# Fitting a minibinder to an O-acetyl transferase

A tryptophan, with its broad indole ring, stands among the loops of the target, an O-acetyl transferase from Bacillota. The binder is a 66-residue miniprotein, and each round of changes is made on the best design so far, the current lead. All structures and binding outcomes here are computed, not measured.

Target sequence: MIKKIVKRLARISTLKKGIYGKIGKGNKFSWNVFISEGAQLGSYNYVGPYTMINNAKVGNFCSIAPGVKLGQAEHSKDFFTTAQLISKDLINHSLNKEKTKIGNDVWLGANVVVLQGVTIGDGAIIGANAVVTKDIPDYAIAVGVPAKVVKYRFNENVITSLKKSNWFNYDLKKAKQVLNDMQKKESLGE

Starting binder: GDDDADFFLSPERMQDMMSIARDAAKEYVDQGGDPEIAADIIRSAADFIADKRAFFNDDFDYFDDS

A model of the two together, with the target as the first chain:
């Protein structure tokens, strides 16, 4: 028991290496996760191994698979260094300095890349290995390279109700209660 | 905590994730997408669910591998 506790504390310390920024509560991090000082991560997220969250703001209740890259503005700027220095269009765009914005209840598949300045809406799902170059609407399912919307999770009425419920802004217990109440209402509405 | 595990591992949520992955993969192929990418979407969803189960169901063993 005592040796297991010591190993757990050492492992937790190792897992938190490289995790900076403004971090909410109830998050679960795997190993080799990097979150930059400028990043923001909400509450109740799962972050898989080798995921890098750089110039990005992430909401609550997200499921982030292994190897995801968010807001790699410095890498994107470095990749485009010569092209961006030549192309003044990129100097006038906010894309090079804007945060990637990930909403609430988002599922990011393995190895997804989300470019700087992109917004992924609440409840969206991004298929594994996708490269997201443009904004993804709330509750959309997007896949491919570049990612494109192939479907929505729910009809517009359900999406509107979920957004109005504000469920993803509560703590875990209340969030579960709100979702359960919404499901009971759906059942009674037959 | 146990509340966290219940939320992340609820049978309804896990079934929803797999159903969504299968539907997205099918839609992708129906739109002319690469079947190998579609298979990856499904396999990755199953692997991700299994990884989350291992993370929340393994007491301290998951952290001992580092």

## 1. Lys52→Met + Phe55→Thr

Both binder residues lie in helix 3. The starting design has no reliable placement on the target, so their contacts are unknown. When you put these changes into the binder, predicted affinity rises, and this design becomes the current lead. Both new side chains rest against target Tyr46, and Thr55 also hydrogen-bonds to it. Together they may anchor the helix.

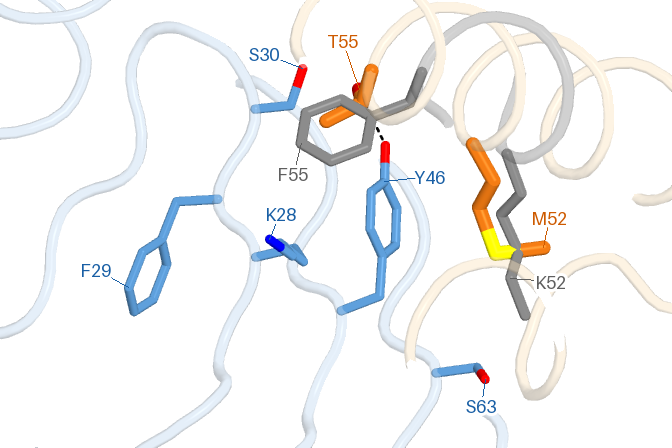
Phe55→Thr + Lys52→Met near target Lys28, Ser30 and Tyr46, with old side chains gray, new ones orange and target residues blue. Only one of the repeated predictions is pictured each time, with dashes for its possible hydrogen bonds; the discussion ignores those that don't recur across predictions.

## 2. Phe48→Leu + Asp59→Trp + Phe63→Val

Phe48, in helix 3, nestles among target Tyr46, Ser63, Ile64, Ala65, Pro66 and Trp107. In the binder's tail loop, Asp59 grazes target Arg8 and Phe63 has no lasting partner. The predicted consequence is weakened binding. The binder can no longer be placed with confidence, perhaps because leucine cannot fill the ring's space.

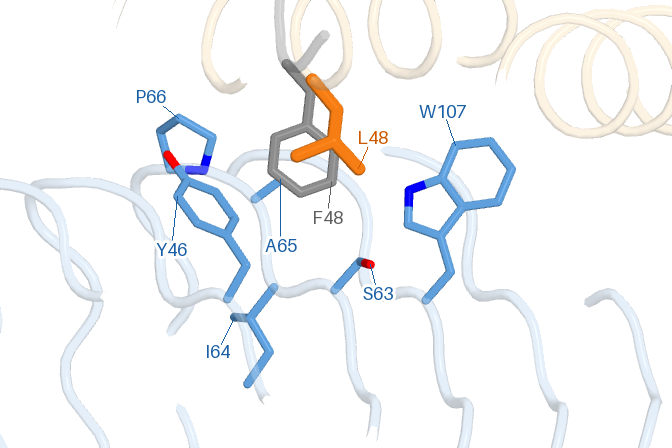
Phe48→Leu beside target Tyr46, Pro66 and Trp107.

## 3. Ile41→Val + Asp51→Glu + Phe63→Ser

In helix 3, Ile41 touches target Gly127 and Val143, while Asp51 has a backbone hydrogen bond with target Tyr46. Binder Phe63 is unengaged. Once these changes are made, the modelled interaction is greatly strengthened, and all three carry forward.

Glu51 hydrogen-bonds to target Ser30 and Tyr46 and lies against Tyr46, Pro49 and Pro66. Val41 keeps only Gly127, and binder Ser63 stays free. Glutamate's extra methylene, offering both reach and packing surface, is the likeliest contributor.

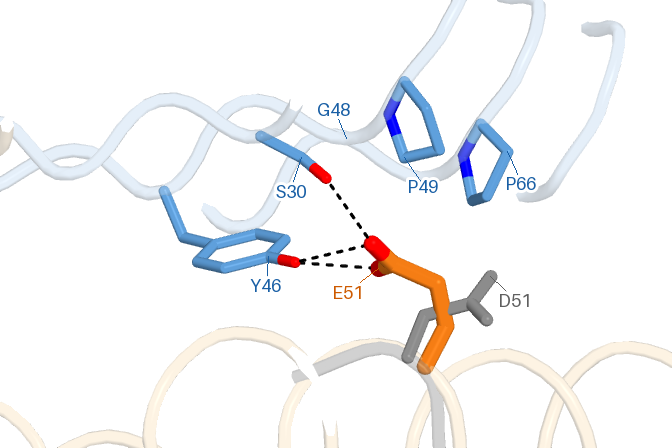
Asp51→Glu with target Ser30, Tyr46, Pro49 and Pro66.

## 4. Ile37→Gln + Met52→Arg + Phe56→Ser + Tyr62→Phe

In helix 3, Ile37 brushes target Val143 and Gly144, Met52 meets Tyr46, and Phe56 covers Lys28 and Tyr46. The tail's Tyr62 has no stable contact. With these changes, the binder is expected to grip far more loosely than the current lead.

The binder shifts, and Phe62 finds target Lys16, Ile23 and Phe29. Arg52 still meets Tyr46, but Ser56 disengages and Glu51 loses its bond to target Ser30. New tail contacts apparently cannot repay the disturbance along helix 3.

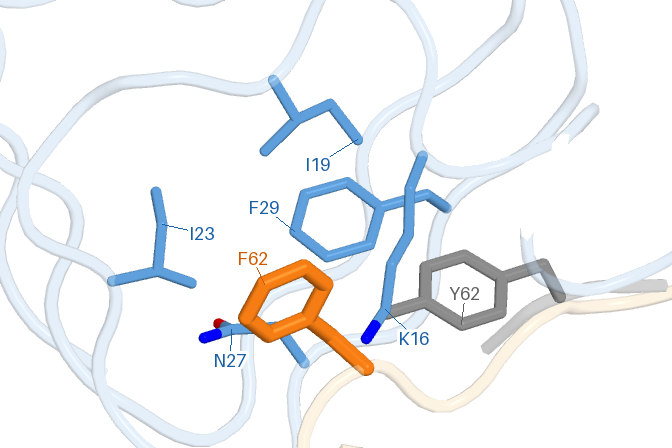
Tyr62→Phe near target Lys16, Ile23 and Phe29, with the old binder laid onto the new pose.

## 5. Asp4→Asn + Ala45→Val + Met52→Val + Asp65→Glu

Asp4, in helix 1, skims target Leu172. In helix 3, Ala45 faces target Trp107 and Met52 faces Tyr46, while the tail's Asp65 is free. When you make these changes, predicted affinity falls sharply.

Asn4 hydrogen-bonds to the backbone of target Gly26, both valines keep their predecessors' partners, and Glu51 leaves target Pro66. These contacts hardly explain so large a drop, although β-branched valines generally suit helices poorly.

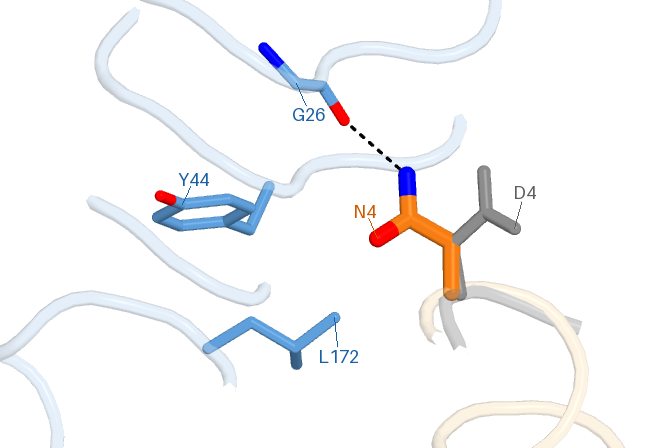
Asp4→Asn near target Gly26, Tyr44 and Leu172.

## 6. Phe60→Asn + Asp64→Ser

Neither tail residue holds steadily to the target. The computed consequence is preserved binding, and the current lead stays. Asn60 settles against target Arg11 and Trp31, and Ser64 hydrogen-bonds with Gly24, Gly26 and Asn27. Binder Thr55 loses a bond to target Ser30. The new contacts may only repay the cost of ordering a flexible tail.

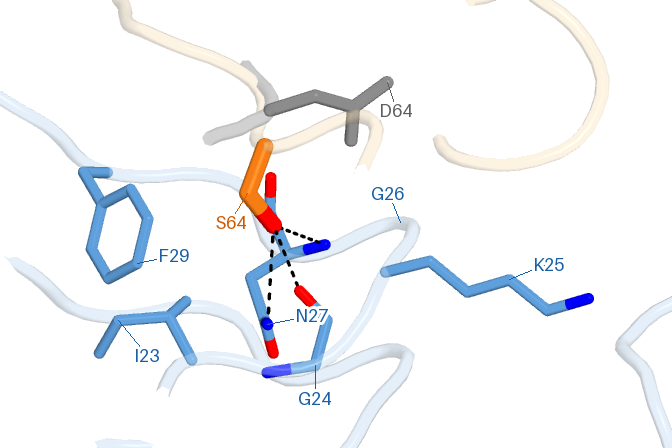
Asp64→Ser along the target loop from Gly24 to Asn27.

## 7. Gln31→Asn + Glu51→Asp

Gln31, in helix 2, touches target Val150 and hydrogen-bonds to its backbone. Glu51 spans target Ser30, Tyr46, Pro49 and Pro66. Once both are shortened, the predicted interaction is severely undermined. Asn31 loses contact, and Asp51 keeps only a bond to Tyr46. The functional groups are unchanged, so reach probably matters at one or both positions.

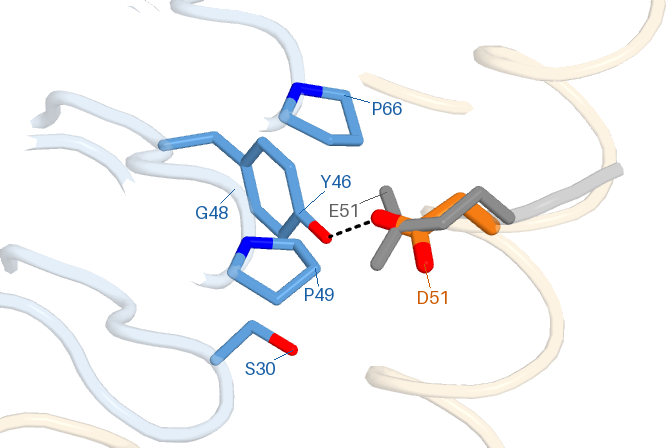
Glu51→Asp with target Ser30, Tyr46, Pro49 and Pro66.

## 8. Phe48→Gln + Phe60→Asn + Asp64→Ser

Phe48 fills its pocket between target Tyr46 and Trp107, while the two tail residues are unengaged. After these changes, the modelled grip is much looser than the current lead's.

Gln48 hydrogen-bonds to target Trp107 but packs against only that residue and Ala65. Since the tail pair alone was neutral in design 6, the loss points to position 48. A hydrogen bond seems a poor substitute for a buried ring.

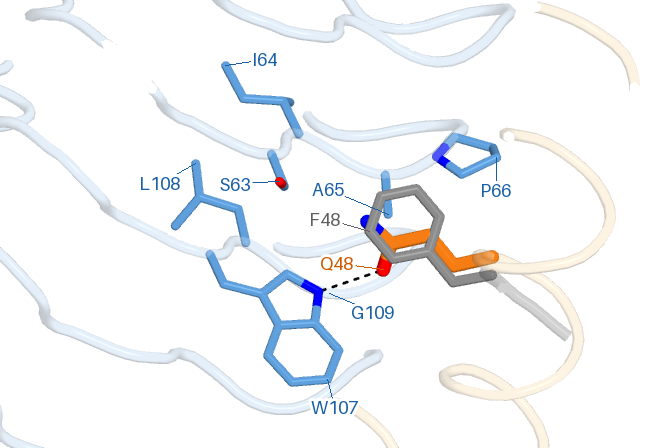
Phe48→Gln beside target Ala65, Pro66 and Trp107.

## 9. Asp4→Met + Leu9→Thr + Phe60→Asn + Asp64→Ser

In helix 1, Asp4 grazes target Leu172 and Leu9 has no regular partner. Nor do Phe60 and Asp64 in the tail. When you put in these changes, predicted affinity rises, making this the current lead.

Met4 lies against target Tyr44 and Leu172, and binder Asp6 gains a salt bridge to target Lys176. Asn60 meets target Arg11, and Ser64 bonds to the Gly24–Asn27 loop. With the tail pair neutral alone and Thr9 untouched by the target, methionine's nonpolar packing is the most plausible cause.

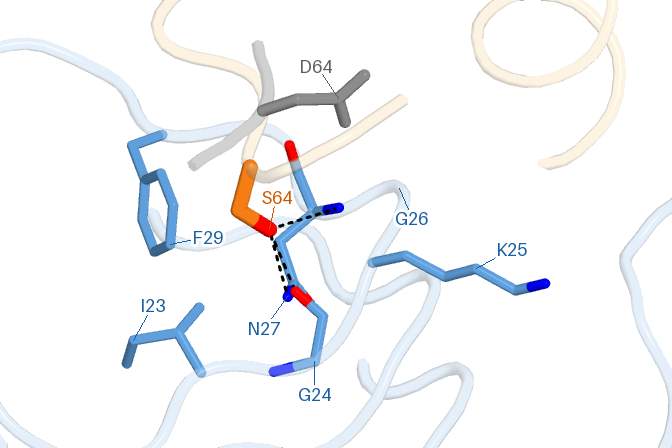
Asp64→Ser beside target Gly24, Gly26 and Asn27.

## 10. Phe7→Trp + Asp40→Gln + Phe48→Gln

Phe7, in helix 1, contacts target Phe61, Trp167, Leu172 and Lys176. In helix 3, Asp40 brushes target Ala128 and Asn129, and Phe48 occupies its pocket. The expected consequence is weakened binding.

Trp7 adds target Leu179, and Gln40 hydrogen-bonds to Asn129. However, Gln48 again fills less of the pocket, and binder Glu51 and Thr55 lose their bonds to target Tyr46, which probably outweighs those gains.

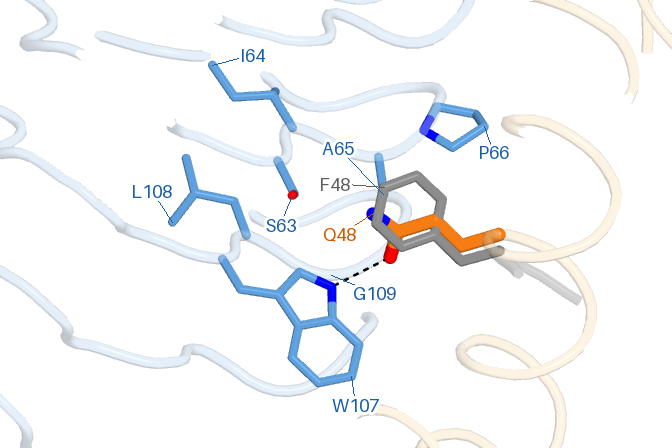
Phe48→Gln facing target Ser63, Ala65 and Trp107.

## 11. Asp3→Pro + Phe8→Leu

In helix 1, Asp3 rests on target Leu172, and Phe8 spreads over Tyr44, Asn45, Tyr46 and Ser63. Once these changes are made, the computed interaction is undermined. Pro3 scarcely reaches Leu172, Leu8 keeps only Tyr46, and binder Asp6 loses its salt bridge. Helix 1 seems less well seated, possibly for want of the flat ring.

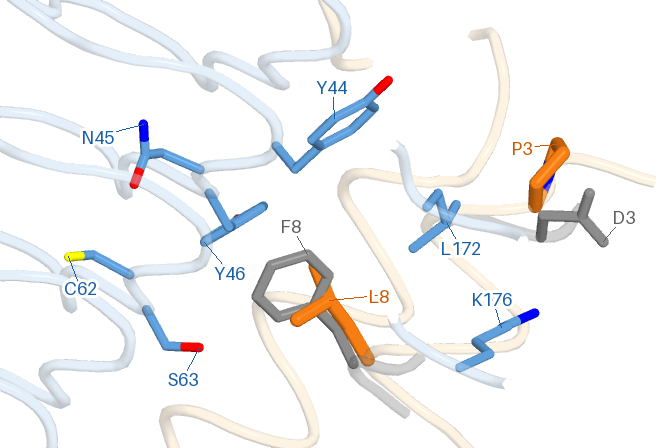
Phe8→Leu + Asp3→Pro near target Tyr44, Tyr46 and Leu172.

## 12. Ala21→Lys + Tyr28→Gln + Asp59→Leu + Asp65→Asn

In helix 2, Ala21 skims target Trp107, and Tyr28 covers Val143, Gly144 and Val150. In the tail, Asp59 grazes target Lys4, and Asp65 grazes Lys25 and Gly26. With these changes, the binder is predicted to grip far more loosely, and no dependable placement emerges. Losing the tyrosine's packing or crowding Trp107 with lysine could each contribute.

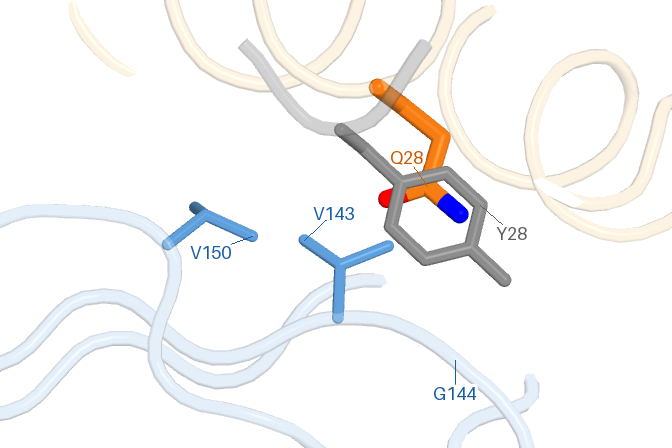
Tyr28→Gln near target Val143, Gly144 and Val150, with the variant laid onto the earlier pose.

## 13. Asp6→Asn + Phe8→Asp + Glu27→Asp + Asp40→Gln

Asp6 pairs with target Lys176, and Phe8 covers the patch around target Tyr44. Glu27, in helix 2, touches target Val150, while Asp40 brushes Ala128 and Asn129. When you introduce these changes, modelled affinity falls steeply.

Asp27 gains a salt bridge to target Lys151, and Gln40 bonds to Asn129. But Asn6 loses the ion pair, Asp8 disengages, and binder Asp3 and Met4 lose their packing. Helix 1 appears to lift away, plausibly because a charge replaces its ring.

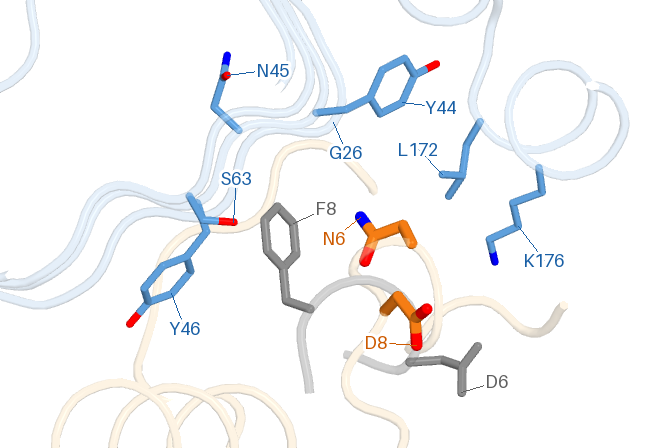
Phe8→Asp + Asp6→Asn near target Tyr44, Tyr46 and Lys176.

## 14. Met4→Gln + Ile37→Val + Glu51→Lys + Asp59→Glu

Met4 contacts target Tyr44 and Leu172, and Glu51 bonds to target Ser30 and Tyr46. Ile37 only skims target Val143 and Gly144, as Asp59 does Lys4. The predicted consequence is greatly weakened binding.

Gln4 trades Tyr44 for target Gly26, Val37 remains marginal, and Glu59 finds target Arg11. Lys51 keeps only target Pro66, probably because its ammonium group cannot accept hydrogen bonds from the two hydroxyls.

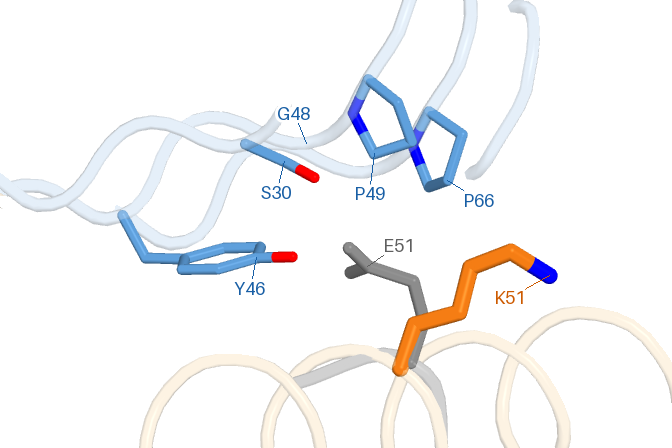
Glu51→Lys with target Ser30, Tyr46 and Pro66.

## 15. Asp6→Ser + Tyr28→His + Glu51→Met

Asp6 pairs with target Lys176, Tyr28 covers target Val143, Gly144 and Val150, and Glu51 holds Ser30 and Tyr46. Once these changes are made, the modelled interaction is badly undermined.

Ser6 hydrogen-bonds to Lys176, while the smaller His28 retains only Val143. Met51 touches target Pro49 and Pro66 but forms no hydrogen bonds, suggesting that length alone is insufficient there.

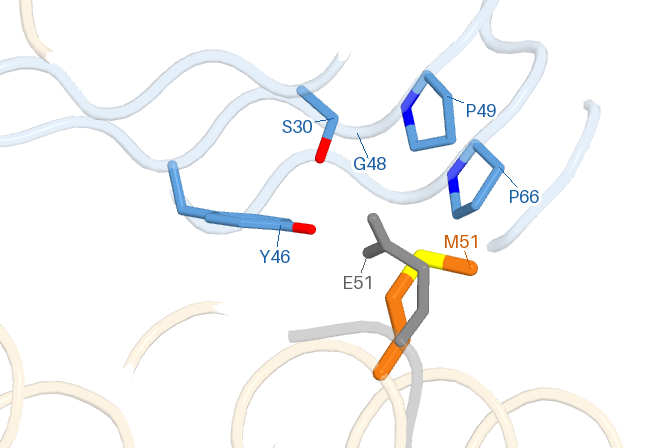
Glu51→Met with target Ser30, Tyr46, Pro49 and Pro66.

## 16. Asp6→Glu + Asp40→Glu + Asp61→Tyr

Asp6 forms its salt bridge, Asp40 brushes target Ala128 and Asn129, and the tail's Asp61 rests on target Lys28. After these changes, the binder is expected to grip about as tightly as the current lead, which stays. Glu40 and Tyr61 keep the same partners. Glu6 barely reaches target Lys176, so that salt bridge may be dispensable.

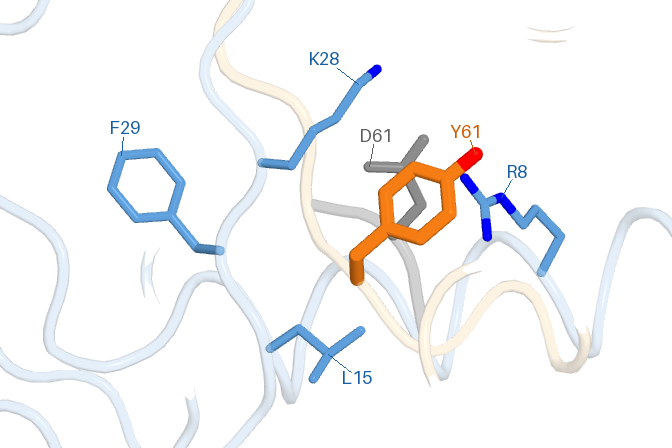
Asp61→Tyr near target Leu15, Lys28 and Phe29.

## What the target wants

The best is design 9, which combines the changes of designs 1, 3 and 9 and is predicted to bind far better than the start.

Final binder: GDDMADFFTSPERMQDMMSIARDAAKEYVDQGGDPEIAADVIRSAADFIAEMRATFNDDNDYSSDS

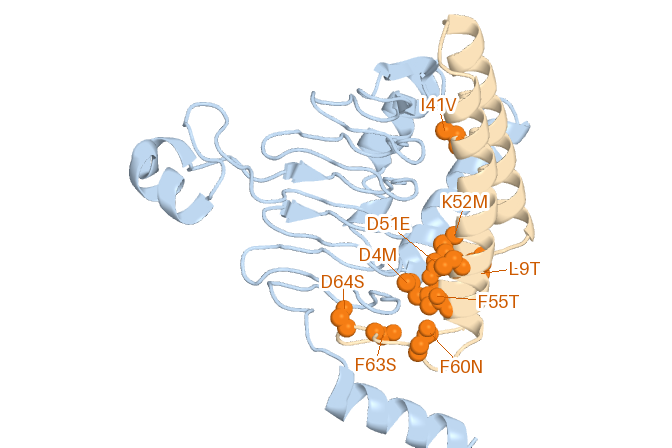
The final complex, with the target pale blue, the binder pale orange and side chains that differ from the start as orange spheres.

The predictions favor a helix 3 built around target Tyr46 and Trp107. Binder position 48 has the clearest need, a phenylalanine ring to fill the pocket between them. Position 51 does best with glutamate, long enough to pack and able to accept hydrogen bonds. Met52, Thr55 and Phe56 complete the cover over Tyr46.

On the flanks, where the evidence comes from grouped changes, the predictions favor nonpolar Met4 and aromatic Phe7 and Phe8 in helix 1. In helix 2 they favor the large ring of Tyr28 and the reach of Gln31, both against target Val150.

They argue against shrinking these rings or exchanging them for polar groups, and against shortening, neutralizing or reversing the charge of Glu51. Extra tail contacts and peripheral hydrogen bonds do not appear to compensate for such losses.